# Mutating a helical minibinder against a Pirellulaceae transmembrane protein

The target was a transmembrane protein from the bacterial family Pirellulaceae, and the sequence used may represent just one of its domains. Its binding site combined a partly acidic helix, a strand bearing an arginine, and several loops.

Target sequence: MIPNDYEPLLLNFHDVRLVDGASVIGDDGGGRLELDGDRIFSRDPAGQLPTRFVNSSLQQLRSCIDAHRGYADTVRDDDEGAAATVFADAIRGIDAECFADPENWWAVVVEQTRDGLL

The starting design was a 65-residue minibinder that met this site with two helices.

Starting sequence: SLLKILLISFKIFLEIAREIIRELRKNEEDDENKEERRIILREIRSAHKDFKKLIKKVEEEEAKQ

Predicted starting complex, target first:
Amino acid sequence: MIPNDYEPLLLNFHDVRLVDGASVIGDDGGGRLELDGDRIFSRDPAGQLPTRFVNSSLQQLRSCIDAHRGYADTVRDDDEGAAATVFADAIRGIDAECFADPENWWAVVVEQTRDGLL
Amino acid sequence: SLLKILLISFKIFLEIAREIIRELRKNEEDDENKEERRIILREIRSAHKDFKKLIKKVEEEEAKQ
């Protein structure tokens, strides 16, 4: 159930490892991805990057990654706003908790897609 | 490693970019500095593209060993 790697968002995954009491499943380029019960968080033990809630479950994480793949495969310079809206709606439909805080992992990604960055 | 430093730097850049763009959006009704805001946003987007190119280049070089 661990997702495959996803280069566009710097997501790297591995089988669950116990690291200093945390259940680690990968990294997002800077932070490590941790399971806490069913929930996934991005954390930086060094404190340089903020902790962000990612998803309520691994299944929802996989589905959100698939939604971004759909966005990234179809977005064009002349429809970025519309594509980002479709992507945001897909994320909300998969895991509404992603938008409970604008600092949550996917909420930040959606903001960045609307800004023309991701 | 160089790649790890570069990836952390990129994540920090994204945080700073997000803060700057949020500030630009707060002032988007102000006509006086409209062109300057457009230039800043364009430069942020250009820097983002260059950063991703650099990350990809370093990844490829490290894969060659």

Every structure here was predicted, and every binding outcome was inferred from those predictions rather than measured. Each mutant was made from, and compared with, the best design so far, called the parent.

## The acidic patch around the target's Glu111 and Asp115

The R25H mutant was predicted to bind far more weakly than the parent. Arg25, on the binder's first helix, had formed a salt bridge with the target's Asp115, and the mutant could not be placed reliably on the target. Histidine is shorter and mostly uncharged, so it probably could not replace that bridge.

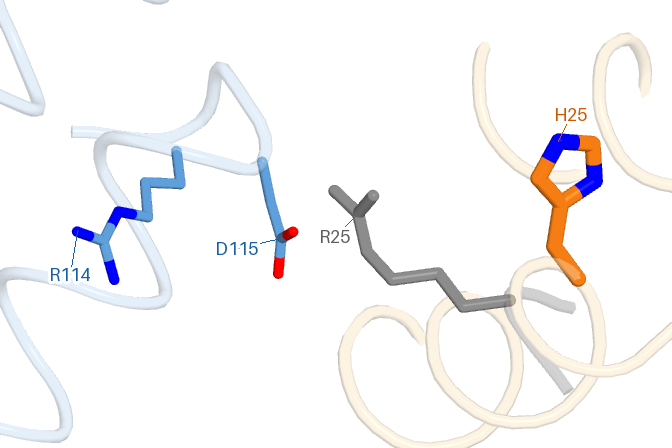
R25H near the target's Arg114 and Asp115, with the mutant overlaid on the parent's pose (close-ups show the old side chain in gray, the new one in orange and target residues in blue). Each close-up shows one of several predicted models, with close polar atoms joined by dashes; the description keeps to bonds found in a majority of the models.

The computed affinity of L14G+I21T+R45Y came out far behind the parent's, with no dependable binding mode. In the parent's first helix, Leu14 had grazed the target's Gln112 and Leu117, and Ile21 had rested against Asp115. Arg45, on the second helix, had hydrogen-bonded to the Asp115 backbone. Glycine and threonine reduce hydrophobic surface and can destabilize a helix, but no single mutation could be blamed.

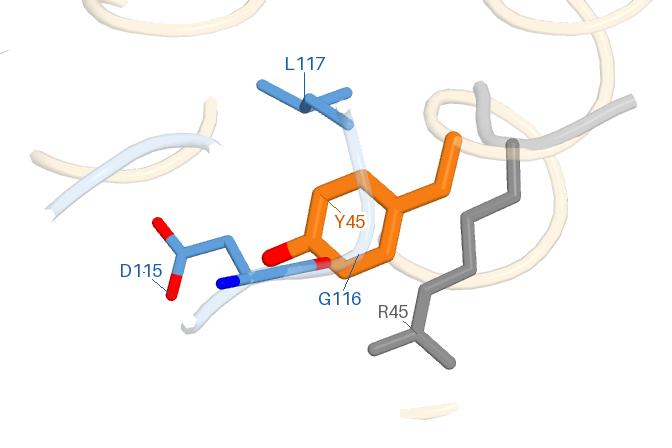
R45Y beside the target's Asp115, Gly116 and Leu117.

Predicted binding by R18K trailed that of the parent. The binder's Arg18 had bridged two target carboxylates, Glu103 and Glu111, while lying against Val108 and Glu111, despite the like charge of the target's Arg52 nearby. Lysine kept the packing and the Glu103 bridge but lost the bridge to Glu111, and small gains elsewhere did not compensate. Arginine's broad guanidinium group seemed better able to serve both acids.

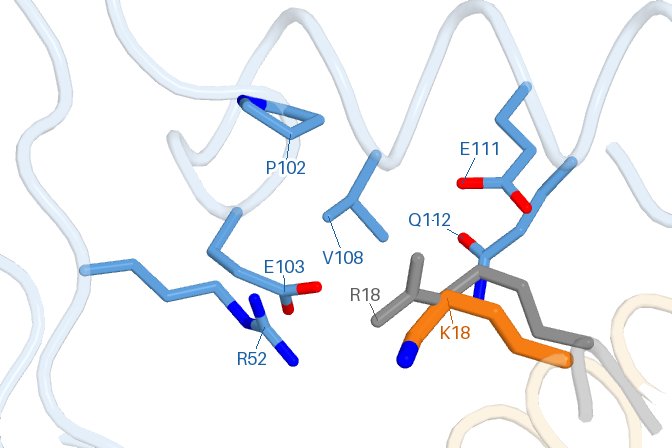
R18K among the target's Arg52, Glu103, Val108 and Glu111.

When R18H was compared with the parent, its modelled binding was judged far worse. No trustworthy complex emerged. Histidine lacks both the reach and the steady positive charge of the binder's Arg18, so it probably gave up even the bridge that lysine had kept.

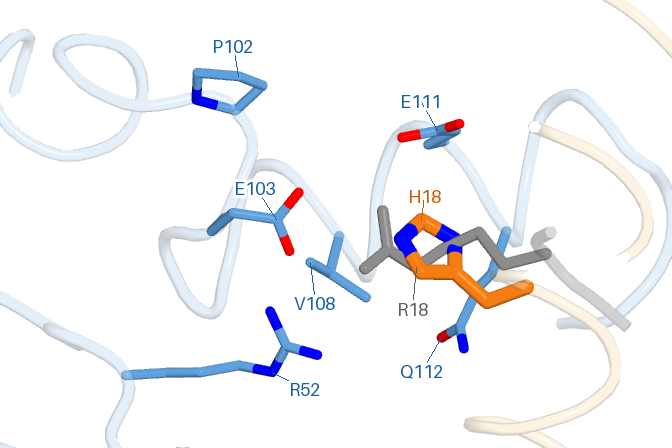
R18H facing the target's Glu103, Val108 and Glu111.

E19D+R22H+R45Q was expected to bind much more weakly than the parent, and its placement was uncertain. The binder's Glu19 had made no consistent contact, whereas Arg22 had formed salt bridges with the target's Glu103 and Glu111, and Arg45 had held the Asp115 backbone. Removing two positive charges opposite an acidic surface may have hurt, although the three effects could not be separated.

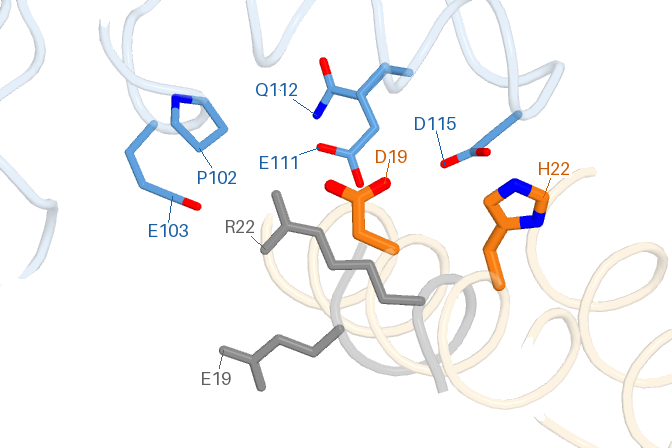
R22H and E19D near the target's Glu103, Glu111 and Asp115, with the mutant overlaid on the parent's pose.

For R45Y alone, predicted affinity fell behind the parent's. The binder's new tyrosine retained the hydrogen bond to the target's Asp115 backbone and added packing against Leu117, so the contacts did not explain the decline. Arginine's charge may have helped at longer range.

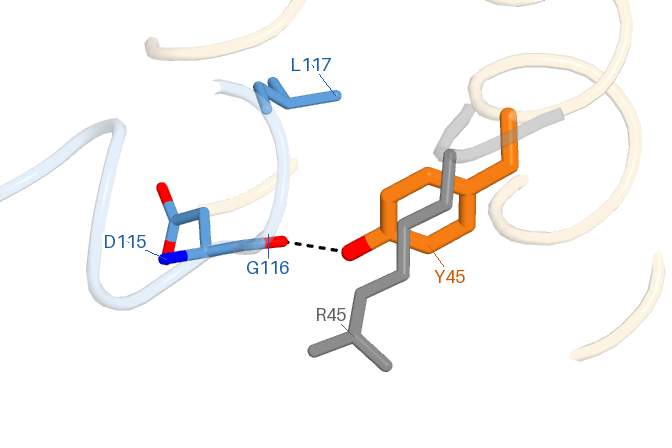
The single mutation R45Y against the target's Asp115, Gly116 and Leu117.

Modelled binding by E15D+R22N+R45E lagged far behind that of the parent, and no convincing pose was found. The binder's Glu15 had paired with the target's Arg52, a distance that the shorter aspartate might not span. The other two mutations removed arginines, and one put a negative charge near the target's Asp115. Any of these could have contributed.

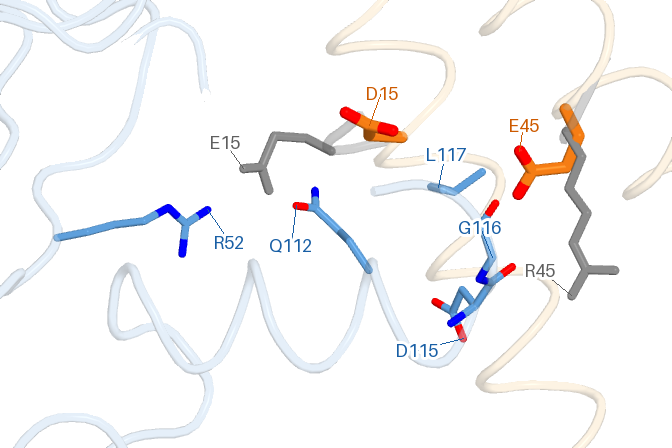
R45E and E15D with the target's Arg52, Asp115 and Leu117, the mutant overlaid on the parent's pose.

R45Q on its own was judged a worse binder than the parent in the prediction. Like tyrosine, glutamine preserved the hydrogen bond to the target's Asp115 backbone. Two neutral replacements had now kept that bond and still lost ground, suggesting that positive charge mattered at binder position 45.

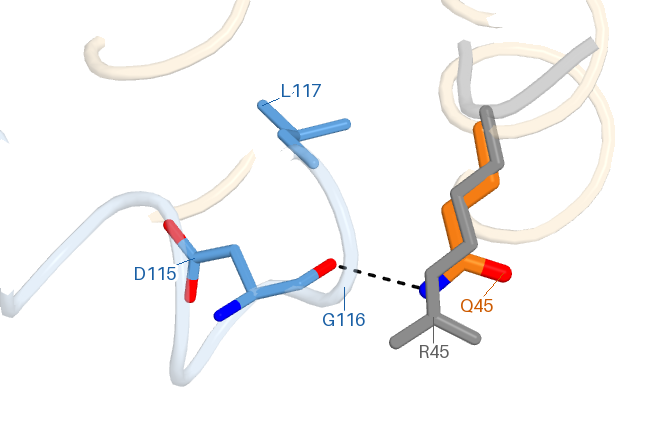
R45Q next to the target's Asp115, Gly116 and Leu117.

## The target's Asp28 loop and the neighboring acids

K11L was predicted to show far weaker binding than the parent, with no reliable docking. Lys11, on the binder's first helix, had hydrogen-bonded to the backbone of the target's Asp28 and lain against Asp28, Gly29 and Leu49. Leucine offers hydrophobic surface but no side-chain donor or charge, which this acidic loop apparently preferred.

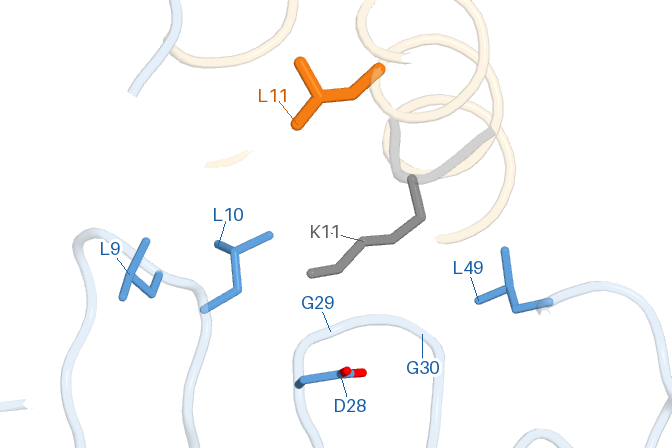
K11L near the target's Asp28, Gly29 and Leu49, with the mutant overlaid on the parent's pose.

The modelled affinity of R18N came out far below the parent's. The short, neutral asparagine only brushed the target's Glu111 and Gln112, losing both of Arg18's salt bridges and its packing on Val108. The binder's Arg25 picked up a bridge to Glu111, and Glu15 met the target's Pro50, but these did not offset the loss.

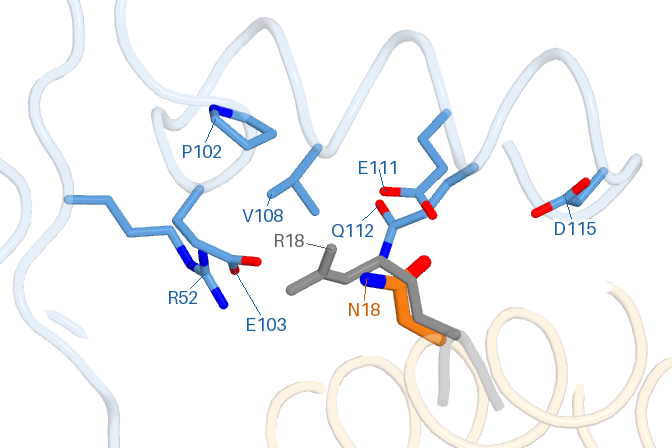
R18N opposite the target's Glu103, Val108, Glu111 and Gln112.

Predicted binding by L7S surpassed that of the parent, and this mutant became the new parent. Leu7, early in the binder's first helix, had touched the target's Leu10 and Gly29, while serine touched only Gly29. The gains lay elsewhere: the binder's Phe10 and Leu14 now packed against the target's terminal Leu118, and His48 hydrogen-bonded to that residue's backbone. The smaller side chain may have let the binder settle more closely.

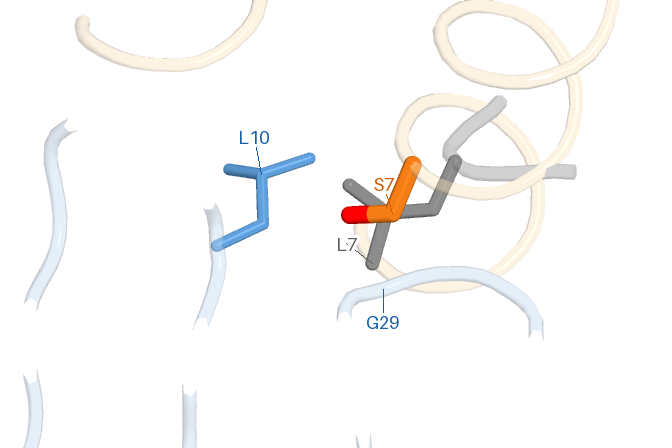
L7S beside the target's Leu10 and Gly29.

Set against this parent, I8Y was judged better in computed binding and was carried forward with L7S. The binder's Ile8 had only skimmed the target's Gly29, Gly30 and Gln48. Tyrosine packed against Gly30, Asp44, Gln48 and Leu49 and hydrogen-bonded to Asp44, while its backbone bonded to that of Gly29. Nearby, the binder's Ile12 gained contact with Leu49, although Arg18 lost contact with Gln112. A large ring with a polar tip appeared to suit this partly polar space between loops.

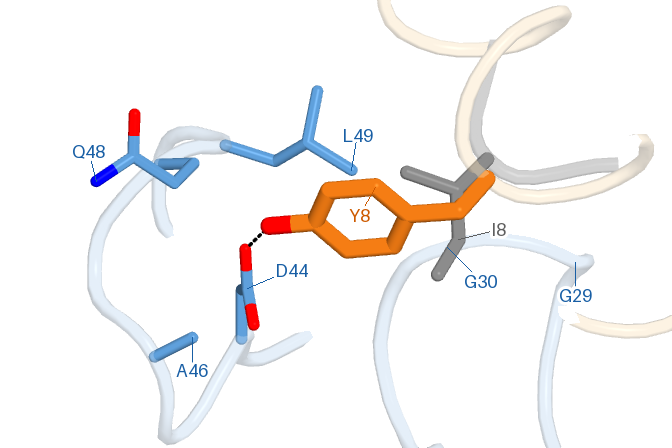
I8Y among the target's Gly29, Gly30, Asp44, Gln48 and Leu49.

## The target's Arg52 and its surroundings

K11R+E15Y+I21L was expected to bind far more weakly than the parent. The binder's Arg11 kept the bond to the target's Asp28 backbone and added one to Leu9, but lost packing on Gly29 and Leu49. Tyr15 lay against the target's Leu49, Arg52 and Val108, giving up Glu15's salt bridge to Arg52, while Leu21 touched Asp115 as isoleucine had. The binder's Tyr8 also lost packing on Asp44 and Gln48. The broken bridge and looser loop contacts were plausible causes, though no mutation was isolated.

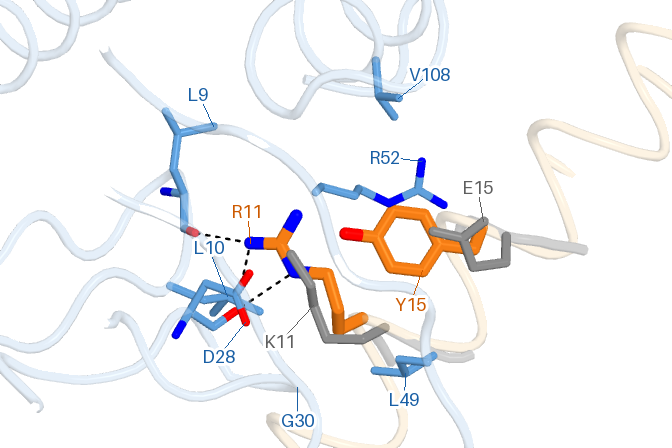
K11R and E15Y with the target's Leu9, Asp28, Leu49, Arg52 and Val108.

The predicted affinity of R18E came out far behind the parent's. In this parent, the binder's Arg18 had supplemented its two salt bridges with a hydrogen bond to the target's Pro102 backbone. Glutamate lost all three and touched only Gly116, as the binder shifted and gave up contacts with Leu118. Repulsion from the target's Glu103 and Glu111 probably outweighed any attraction to its Arg52.

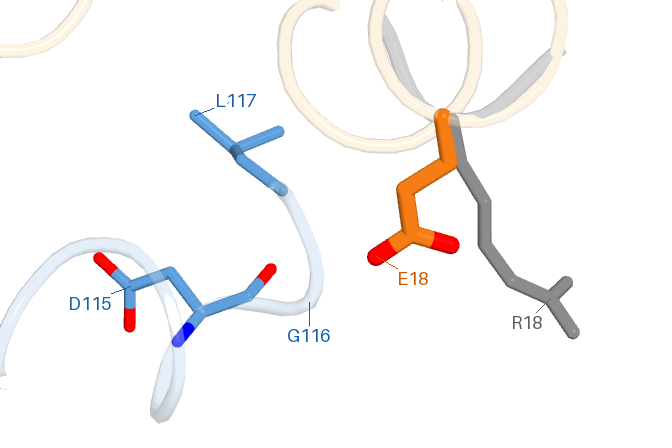
R18E near the target's Asp115, Gly116 and Leu117, with the parent overlaid on the new pose.

## The binder's second helix and the target's termini

Modelled binding by K52R resembled that of the parent, so the mutation was not kept. The binder's Lys52 had hydrogen-bonded to the backbone of the target's Pro8. Arginine did the same and added some packing on that proline, suggesting that either long, basic side chain could serve.

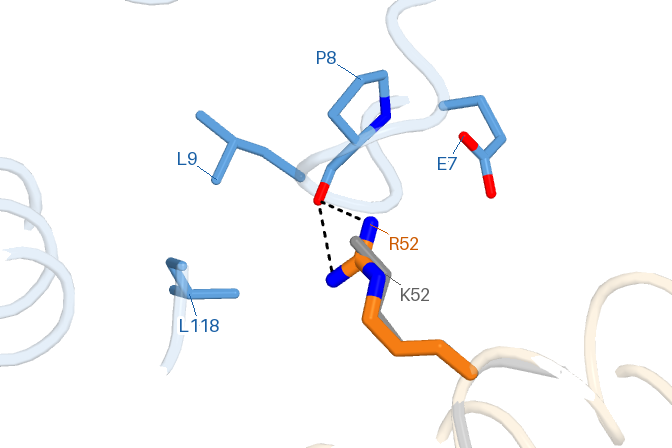
The binder's K52R near the target's Glu7, Pro8, Leu9 and Leu118.

R22H+H48A+E59R was judged better than the parent in predicted binding, and all three mutations were retained. The binder's His22 exchanged arginine's two salt bridges for a hydrogen bond to the target's Glu111. Ala48 stayed against Leu117 but lost histidine's bond to the Leu118 backbone. Position 59, previously without a steady partner, now supplied an arginine that packed against the target's Glu7 and formed a salt bridge with it. The binder's Lys52 also switched from the Pro8 backbone to that of Leu117. The new bridge was an appealing explanation, but the credit belonged to the combination. Evidently Arg22 was replaceable in this setting.

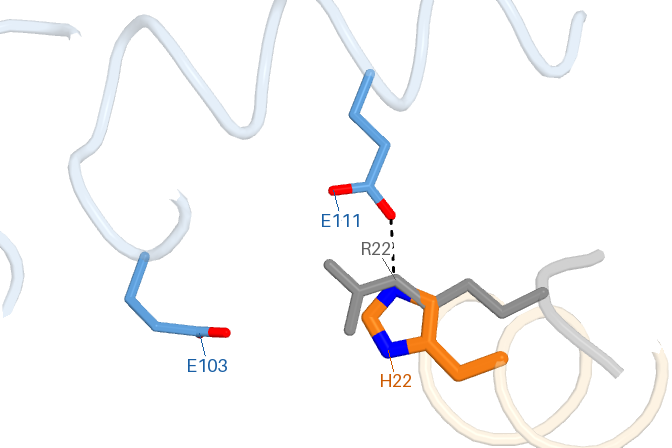
R22H facing the target's Glu103 and Glu111.

## The whole interface

The best design was L7S+I8Y+R22H+H48A+E59R. It had a confidently modelled interface and was predicted to bind far better than the starting design.

Final sequence: SLLKILSYSFKIFLEIAREIIHELRKNEEDDENKEERRIILREIRSAAKDFKKLIKKVREEEAKQ

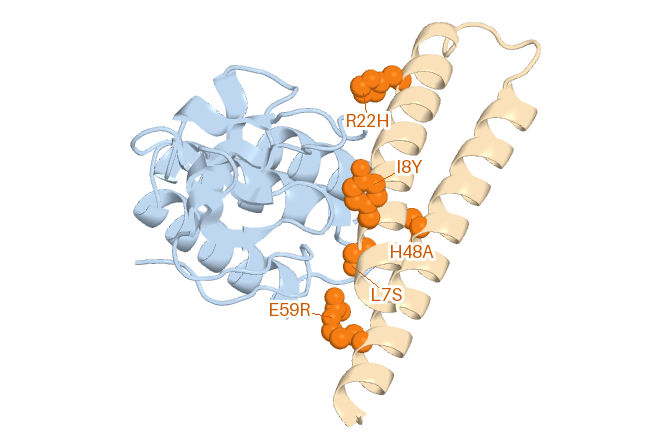
The final complex, with the target in pale blue, the binder in pale orange and the side chains that differ from the start as orange spheres.

The predictions favored long, positive binder side chains facing the target's acids. Arg18 was the clearest case, spanning the target's Glu103 and Glu111 as no tested replacement did. Arg25 and Arg45 were preferred near the target's Asp115, as was Lys11 at the Asp28 loop. The binder's Glu15 supplied the opposite charge for the target's Arg52, although it was never mutated alone.

At the glycine-rich loop, the models favored a small residue at binder position 7 and a tyrosine at position 8 that could both pack and hydrogen-bond. The binder's Phe10, Ile12, Leu14 and Ile21 provided hydrophobic contact with the target's leucines. His22, Ala48 and Arg59 were favored as a set, with Arg59 reaching the target's Glu7, and binder position 52 accepted lysine or arginine.

The predictions argued against shortening Arg18 or reversing its charge, neutralizing Arg25 or Arg45, and replacing Lys11 with leucine. They also cautioned against choosing mutations by added contacts alone, since extra packing did not always improve the expected binding.